# Shaping a nanobody for an NlpC/P60 domain protein

The surface this nanobody covers is a patch of helices beside a short strand, mixing hydrophobic and charged side chains. It belongs to an NlpC/P60 domain-containing protein from Simonsiella muelleri.

Target sequence: MKKIGFVCLILSLAACNVSHQPKSNQSPPPKSKQSHQSIEQSQDHFSLINQAMMQSQGRVKAVLAETRKMTLMQEIIKGGCWDFLDTAWTRAGVPRQARQIIYANKIGGTYANPNQLQIGDWIYYVNHSYHDIEHSGMFIGWTDKPRHIGLILSYAGEHRAEPARYREYDLSHVYHITRAE

Starting nanobody: DVQLVESGGGLVQAGGSLRVSCAASGRTESVLVRGWFRQAPGKEREFVAAIVWTDDFTYYADSVKGRFTISRDSAKNTVYLQMNSLKPEDTAVYYCAAFDYLYDSSTSVLTLKPYWGQGTQVTVSS

Folding the sequences together gives this model.
């Protein structure tokens, strides 16, 4: 039952256990490059998180608030990306039977239309730009909708010993959408 | 480039109250999530409370809900923690925390960078 009948189990040779991804995000950060542009982009992305909270109500707001709390607490959850969001949604009052599947297909099939995504959606997507790795996370909003770039709260799994974080992803290949409403 | 200075710690009897303050200075316009953590001797630092500056949403650890209240004064760039019904297990060094969301365009990650104050001791005697 635990994740056995879910997409992560069948296709997840590494979907929720992508903790073995190289930590190649260690490009040398030039301190001088934290300029006005870098600060403006950070404020724009933070504003998107804030807008998601302000525009949401009910169960959607509850899951957004809980995941933000877990990030601030630096919380590490046993398991992978599914376990993190399952924990957050359950704590927020959205147990498994209250979750609605909005879209479901297989990798390589037809992917969801970007217009189907709503703030707070729990999505699964393929990252073709990084080893075709499957990811899941919670959709926060679009940073560049025409290019299908969205901000996602994601958790890489306990093996990384890292809390969840916000990251931009190409969301052209979303194959599963679960909604808290 | 954010400096956090706590004040207001001290010794108090169980059942009493205490208010700690954290004033922020420096580059604070992007540091929009503030909070408190605490660390008792021999234990890991643990979350206590946080407030999001932009929407006033507040978070509390379960162990302090109903007893502690986080609040802010934007004009003074200060966050407060009002601690009521104090118990001996609340004894700890209380650290002010501020979180800066920094976007790294090379990784597309919005990194959560914490800033910490020096801490203020709160001791609750039986």
């Amino acid at each position: 039952m635990k994740k056995i009948g879910f997409v992560c189990l069948i296709l997840s040779l590494a979907a929720c256990n992508v903790s073995h991804q190289p930590k190649s995000n260690q490009s040398p950060p030039p301190k001088s490059k934290q300029s006005h542009q870098s600060i403006e982009q950070s404020q724009d992305h933070f504003s998107l998180i804030n807008q998601a909270m302000m525009q949401s109500q009910g169960r959607v707001k509850a899951v957004l608030a809980e995941t933000r709390k877990m990030t601030l607490m630096q919380e590490i959850i046993k398991g992978g990306c599914w376990d993190f969001l399952d924990t957050a949604w359950t704590r927020a009052g959205v147990p498994r039977q209250a979750r609605q599947i909005i879209y479901a297909n297989k990798i390589g099939g037809t992917y969801a239309n970007p217009n189907q995504l709503q703030i707070g959606d729990w999505i699964y997507y393929v990252n073709h730009s990084y080893h075709d790795i499957e990811h899941s996370g919670m959709f926060i909003g679009w940073t560049d909708k025409p290019r299908h770039i969205g901000l996602i709260l994601s958790y890489a799994g306990e093996h990384r010993a890292e809390p969840a974080r916000y990251r931009e992803y190409d969301l052209s290949h979303v194959y599963h959408i679960t909604r808290a409403e | 480039d954010v400096q956090l200075v706590e004040s207001g710690g001290g010794l108090v009897q169980a059942g009493g109250s205490l208010r700690v303050s954290c004033a922020a200075s420096g580059r604070t316009e992007s540091v929009l999530v503030r909070g408190w953590f605490r660390q008792a001797p021999g234990k890991e630092r643990e979350f206590v409370a946080a407030i999001v500056w932009t929407d006033d949403f507040t978070y509390y650890a379960d162990s302090v809900k109903g007893r502690f209240t986080i609040s802010r004064d934007s004009a003074k760039n200060t966050v407060y923690l009002q601690m009521n019904s104090l118990k001996p297990e609340d004894t700890a060094v209380y650290y002010c925390a501020a979180f800066d969301y920094l976007y790294d365009s090379s990784t597309s990650v919005l990194t959560l960078k914490p800033y910490w104050g020096q801490g203020t001791q709160v001791t609750v005697s039986s």

All structures here are computed, and every statement about binding is a prediction drawn from a modelled interface, not a measurement. Residues are numbered sequentially along each chain, without an antibody numbering scheme.

At the start, the binder's CDR1 loop touches target Phe46 and Leu72, and CDR2 lies against the helix bearing target Arg68. CDR3 spans the helix around target Ser42 and the strand from Tyr166 to Glu168. Each variant makes replacements in the template, meaning the best design so far, and is compared with it.

## CDR3 between helix and strand

Problem: What happens with tryptophan in place of Tyr101 and alanine in place of Ser108, both in CDR3?

Solution: The pair is predicted to weaken binding, so the template stays. Trp101 still lies against target Phe46 and Tyr166 but trades Ile49 for Thr71, while Ala108 keeps the backbone hydrogen bond to target Glu168. Binder contacts with target Arg68, Lys69 and Leu72 also drop away. The larger ring may shift the binder, though neither replacement is tested alone.

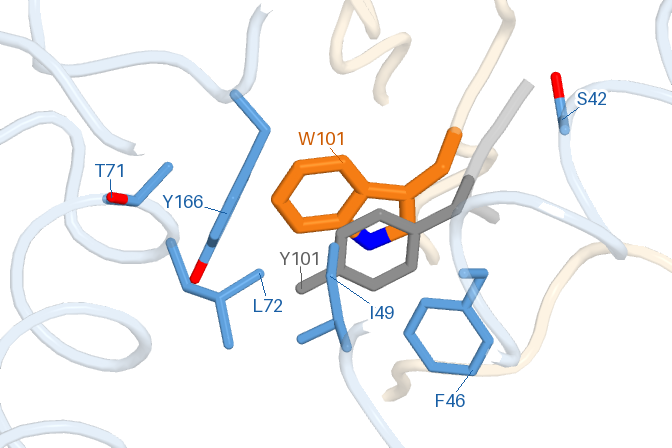
Tryptophan in place of Tyr101 near target Phe46, Ile49, Thr71 and Tyr166, with the old side chain gray, the new one orange and target residues blue. In every panel, a dashed line is a polar contact in that particular model; some don't hold up in repeat predictions, and the text doesn't count them.

Problem: How does CDR3 respond to arginine in place of Thr107 and tyrosine in place of Leu110?

Solution: The predicted effect is negative, and both are dropped. Arg107 preserves the backbone bond to target Arg167. Tyr110 keeps leucine's contacts with target His45 and Tyr166 and also reaches Ser42. However, binder Ser108 loses its backbone bond to target Glu168, and binder Tyr101 leaves target Ile49, suggesting that added bulk unsettles the loop.

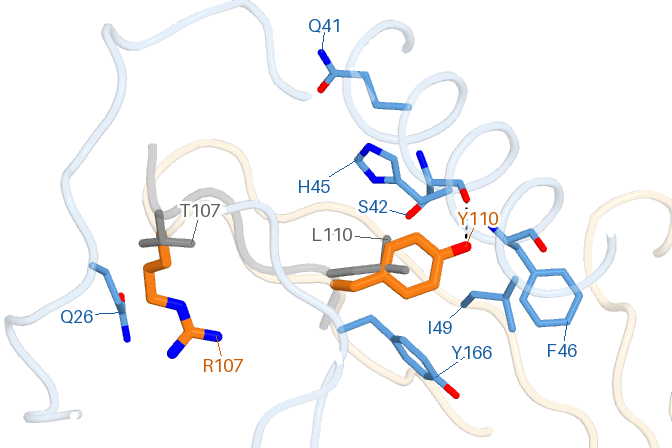
Tyrosine in place of Leu110 and arginine in place of Thr107, with target Ser42, His45 and Tyr166.

Problem: What does arginine in place of Ser108 do on its own?

Solution: It is predicted to improve binding and enters the template. The backbone bond to target Glu168 remains, and the longer side chain now rests against that glutamate. The extra contact is a plausible cause. Opposite charges may help too, although no salt bridge appears in this model.

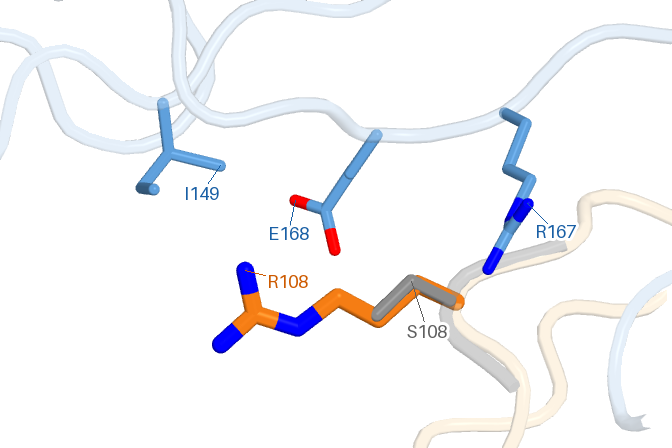
Arginine in place of Ser108 beside target Ile149, Arg167 and Glu168.

Problem: What follows from glycine in place of Leu102 and phenylalanine in place of Tyr103 in CDR3?

Solution: Predicted binding is essentially unchanged, and the template stands. Leu102 only grazes the target, so glycine gives up little. Phe103 lacks the hydroxyl that bonds to target Glu168 and also loses a backbone bond to Ser38, but its ring still covers target Gln41, Ser42, His45 and Glu168. The hydroxyl seems dispensable here.

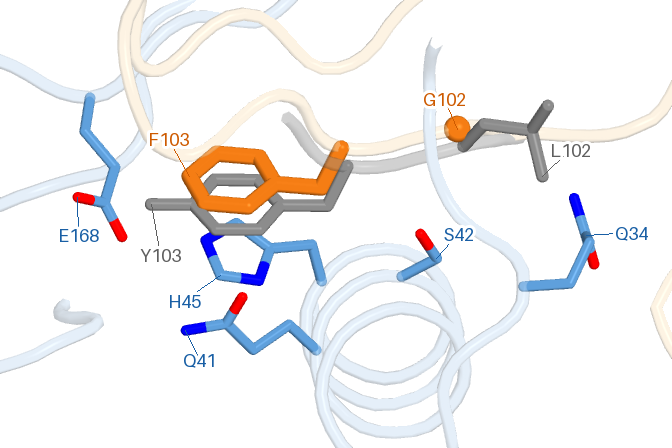
Phenylalanine in place of Tyr103 and glycine in place of Leu102, with target Gln34, Gln41, Ser42, His45 and Glu168.

Problem: And with alanine in place of Tyr103?

Solution: This is expected to reduce affinity sharply, so tyrosine stays. Of its contacts with target Ser38, Gln41, Ser42, His45 and Glu168, only the backbone bond to Ser42 survives. Binder Tyr60 also loses its bond to target Lys69. In this template, the ring appears to supply packing between helix and strand that alanine does not recover.

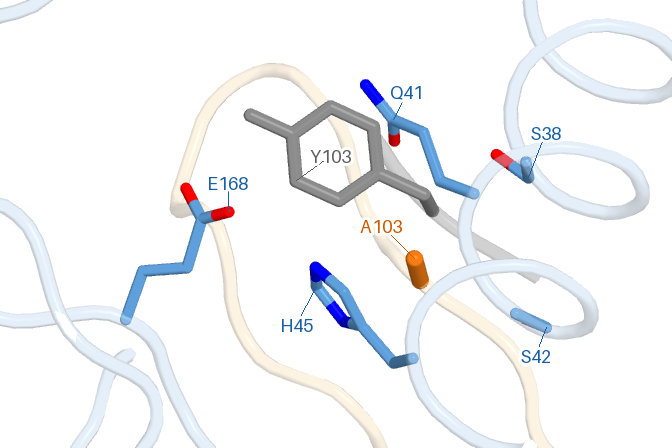
Alanine in place of Tyr103, facing target Ser38, Gln41, Ser42, His45 and Glu168.

Problem: What is the effect of tyrosine in place of Leu110 alone?

Solution: It is predicted to impair binding, and leucine is kept. Tyrosine gains a hydrogen bond to target His45 and touches Leu151, but binder Tyr103 comes off target Ser42 and binder Tyr60 releases target Lys69. A large ring at 110 probably crowds its neighbours, costing more than it adds.

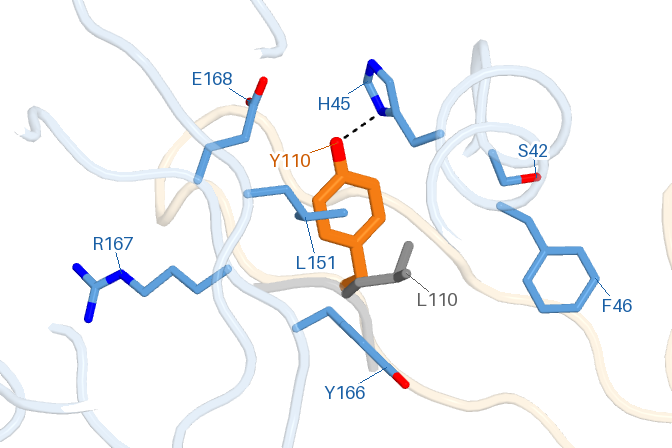
Tyrosine in place of Leu110 among target Ser42, His45, Leu151 and Tyr166.

## CDR2, CDR1 and the strand edge

Problem: In CDR2, what comes of aspartate in place of Thr54 and valine in place of Asp55?

Solution: Together they are predicted to boost binding, and both join the template. Thr54's hydrogen bond to target Asn50 and Asp55's salt bridge to target Arg68 disappear. Asp54 has no stable partner, and Val55 only brushes Asn50. Meanwhile binder Phe57 moves from target Ala65 to Met54, and binder Tyr59 loses a hydrogen bond to target Arg68. Better hydrophobic packing might offset the polar losses, but the contacts do not clearly explain the gain.

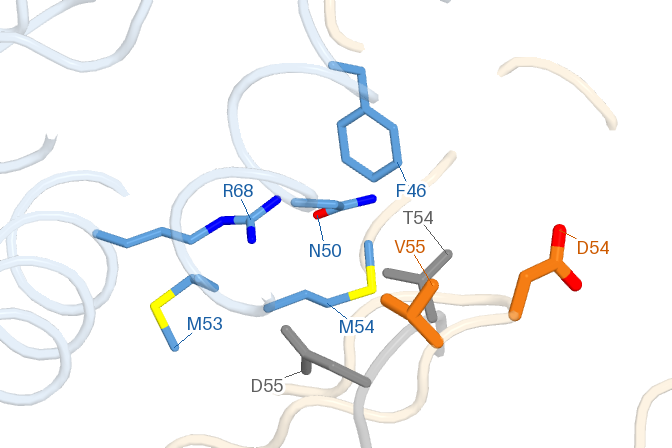
Aspartate in place of Thr54 and valine in place of Asp55, near target Asn50, Met53, Met54 and Arg68.

Problem: How does the binder fare with asparagine in place of Leu32 in CDR1 and isoleucine in place of Val109 in CDR3?

Solution: The predicted effect is neutral, and neither is adopted. Asn32 stays against target Phe46 and adds a hydrogen bond to Gln43. Ile109 extends valine's contact with target Arg167 to include Arg165.

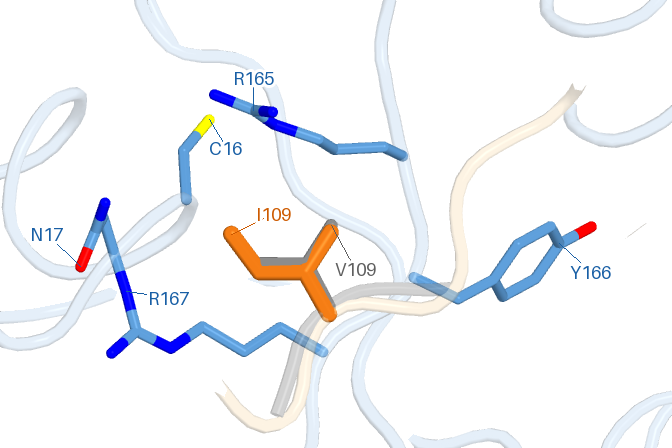
Isoleucine in place of Val109 along target Arg165, Tyr166 and Arg167.

Problem: What about isoleucine in place of Val109 by itself?

Solution: Expected affinity again holds level, so valine remains. Isoleucine reaches target Arg165 as well as Arg167, but touching another flexible arginine seems to be worth little. This also suggests that Asn32 had little effect in the previous variant.

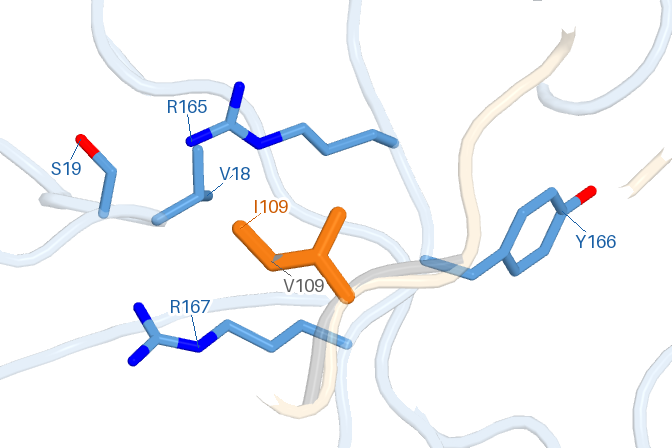
Isoleucine in place of Val109, with target Val18, Ser19, Arg165 and Arg167.

Problem: What results from glutamate in place of Arg27 in CDR1, together with tyrosine in place of Leu110?

Solution: The variant is predicted to diminish binding and is set aside. Arg27 has no lasting contact here, and Glu27 merely skims target Ser32. Tyr110 again bonds to target His45 and reaches Leu151, while binder Tyr103 loses hold of target Ser42 and His45. Because this tyrosine is also unfavorable alone, it is the likelier cause.

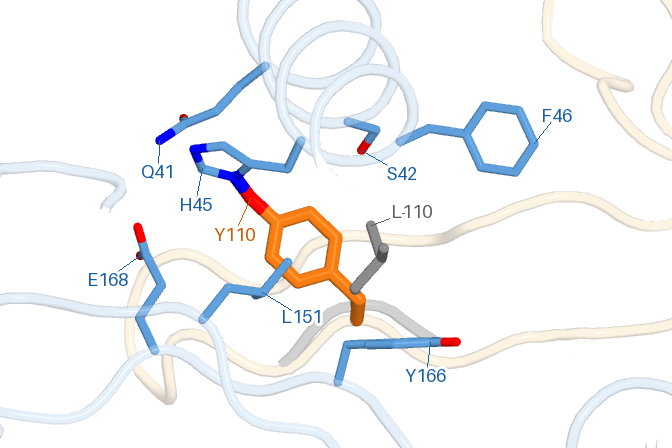
Tyrosine in place of Leu110 beside target Gln41, Ser42, His45, Leu151 and Tyr166.

## Around target Leu72

Problem: What do asparagine in place of Leu32 and tyrosine in place of Phe99, at the base of CDR3, do together?

Solution: They leave predicted binding about where it was and are not retained. Asn32 keeps the contact with target Phe46. Tyr99 still leans on target Leu72 and adds a hydrogen bond to its backbone. New contacts with target Pro28 and Lys31 appear elsewhere, without a net benefit.

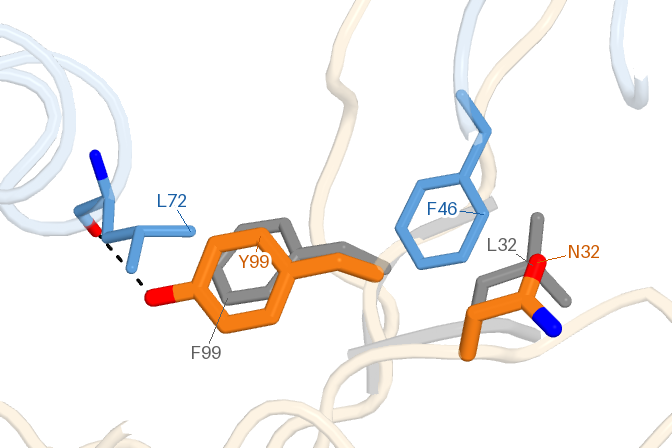
Asparagine in place of Leu32 and tyrosine in place of Phe99, with target Phe46 and Leu72.

Problem: What if phenylalanine in place of Ala50 in CDR2 accompanies tyrosine in place of Phe99?

Solution: This combination is expected to reduce affinity, and the template is unchanged. Ala50 hardly reaches target Leu72, whereas Phe50 presses on both Leu72 and Met73. Tyr99 now makes only glancing contact with that leucine. Binder Tyr60 and Asp62 let go of target Lys69, and binder Phe57 leaves target Met54. The new ring at 50 may wedge the surfaces apart.

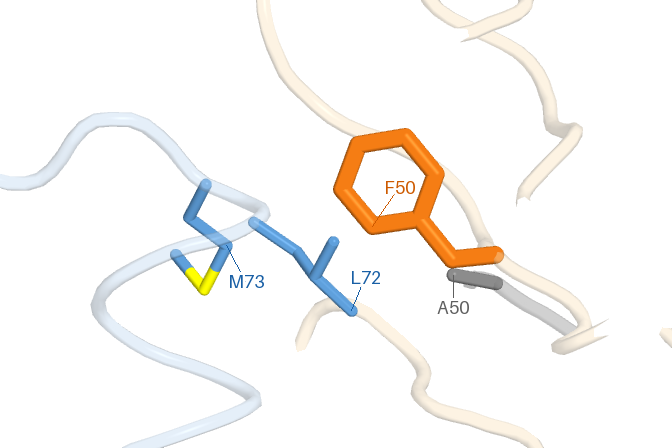
Phenylalanine in place of Ala50 against target Leu72 and Met73.

Problem: What happens with tyrosine in place of Phe99 and isoleucine in place of Pro114, at opposite ends of CDR3?

Solution: The pair is predicted to strengthen binding, and both are carried forward. Tyr99 packs against target Leu72 and bonds to its backbone. Ile114 reaches target Gln74, where proline made no consistent contact. The binder also picks up contacts with target Gln34 and Gln43. Since Tyr99 made the same bond in a neutral variant, the gain may depend on Ile114 or on the combination.

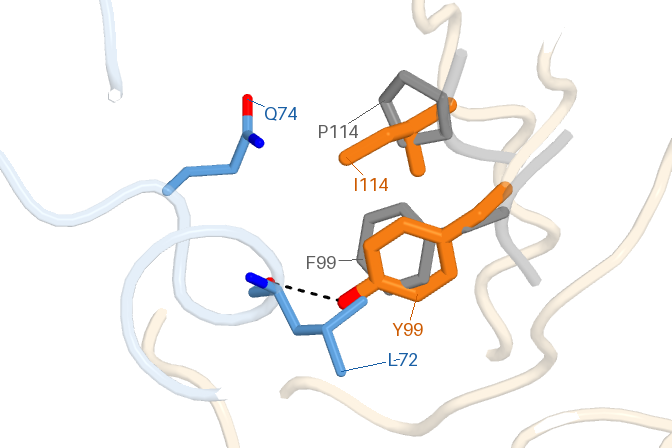
Tyrosine in place of Phe99 and isoleucine in place of Pro114, beside target Leu72 and Gln74.

## The middle of CDR3 and its neighbouring loops

Problem: How does the template take tyrosine in place of Phe57 in CDR2 and alanine in place of Tyr103?

Solution: Little change in binding is predicted, and neither is kept. Tyr57 holds target Met53 but gives up Asn50 and Met54. Ala103 loses target His45 and Glu168, yet this time stays against Gln41 and Ser42, with backbone bonds to Ser38 and Ser42. That closer seating may explain the contrast with the earlier alanine variant. The cost of removing the ring appears to depend on the rest of the binder.

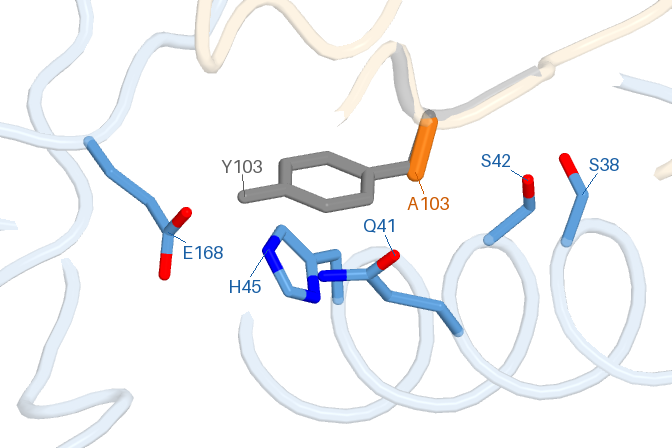
Alanine in place of Tyr103 near target Ser38, Gln41, Ser42, His45 and Glu168.

Problem: What does tyrosine in place of Thr107 bring?

Solution: Its predicted effect is negligible, so threonine stays. The backbone bond to target Arg167 goes, and the tyrosine only brushes target Pro28 and Arg167. Hydrogen bonds gained by binder Tyr59 and Tyr101, to target Arg68 and Ser42 respectively, may compensate.

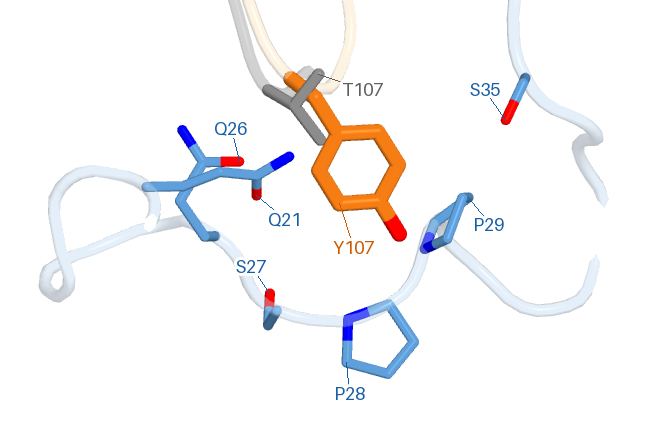
Tyrosine in place of Thr107 near target Gln26, Ser27, Pro28 and Pro29.

Problem: What is the result of asparagine in place of Leu32 and tryptophan in place of Tyr103?

Solution: Affinity is expected to stay much the same, and the template is retained. Asn32 keeps target Phe46 but loses Gln43. Trp103 covers the same target residues as tyrosine, without the hydrogen bond to Glu168. Binder Arg108 forms a salt bridge with that glutamate, while binder Thr107 loses its bond to target Arg167. The site seems to accept different aromatic rings.

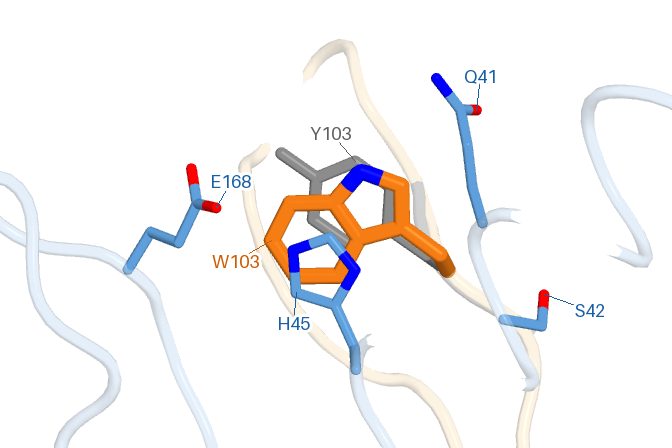
Tryptophan in place of Tyr103 against target Gln41, Ser42, His45 and Glu168.

Problem: What follows from histidine in place of Arg108 and leucine in place of Val109?

Solution: The prediction shows no appreciable shift in binding, and neither enters the template. His108 keeps the packing and backbone bond with target Glu168 and adds another hydrogen bond to it. Leu109, like isoleucine, reaches target Arg165 alongside Arg167. Contact with the glutamate may matter more than a full positive charge.

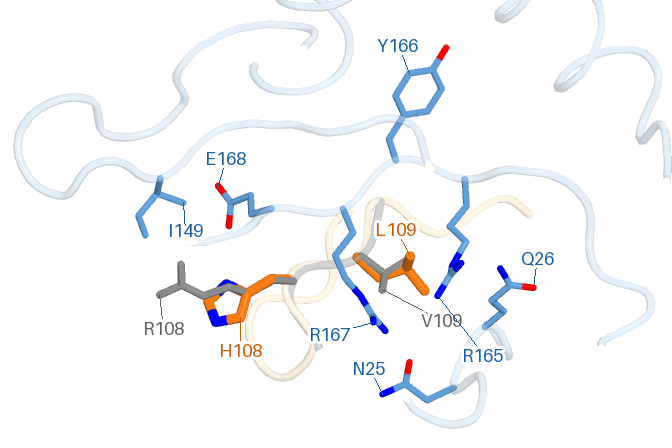
Histidine in place of Arg108 and leucine in place of Val109, along target Arg165, Arg167 and Glu168.

## The whole interface

The best design carries Asp54, Val55, Tyr99, Arg108 and Ile114. It is predicted to bind far better than the starting nanobody, and its interface is modelled with confidence.

Final nanobody: DVQLVESGGGLVQAGGSLRVSCAASGRTESVLVRGWFRQAPGKEREFVAAIVWDVDFTYYADSVKGRFTISRDSAKNTVYLQMNSLKPEDTAVYYCAAYDYLYDSSTRVLTLKIYWGQGTQVTVSS

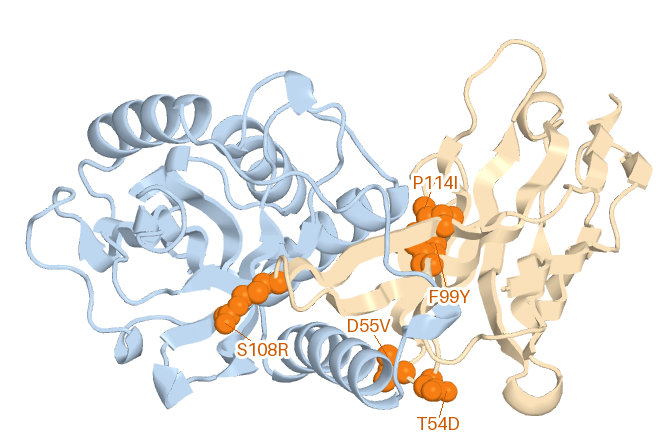
The final complex, with the target pale blue, the binder pale orange and side chains that differ from the start as orange spheres.

On the target's helices, the predictions favor hydrophobic cover for Phe46, Met53, Met54, Leu72 and Met73, supplied by binder Val33, Phe47, Val52, Phe57, Tyr59 and Tyr101. Binder Tyr60 and Asp62 hold target Lys69, whereas the salt bridge to target Arg68 can be given up. Asp54 with Val55, and Tyr99 with Ile114, are favored as pairs.

Along the target strand from Tyr166 to Glu168, the models favor backbone hydrogen bonds from binder positions 107, 108 and 110, leucine at 110, and a polar side chain at 108 large enough to rest on target Glu168. An aromatic ring is the safer choice at binder position 103, although alanine is tolerated in one setting. Positions 32 and 109 appear permissive.

The predictions argue most clearly against tyrosine at 110 and, on evidence from paired replacements only, against phenylalanine at 50 and tryptophan at 101. Added bulk is disfavored where its new contacts come at the expense of those the binder already makes.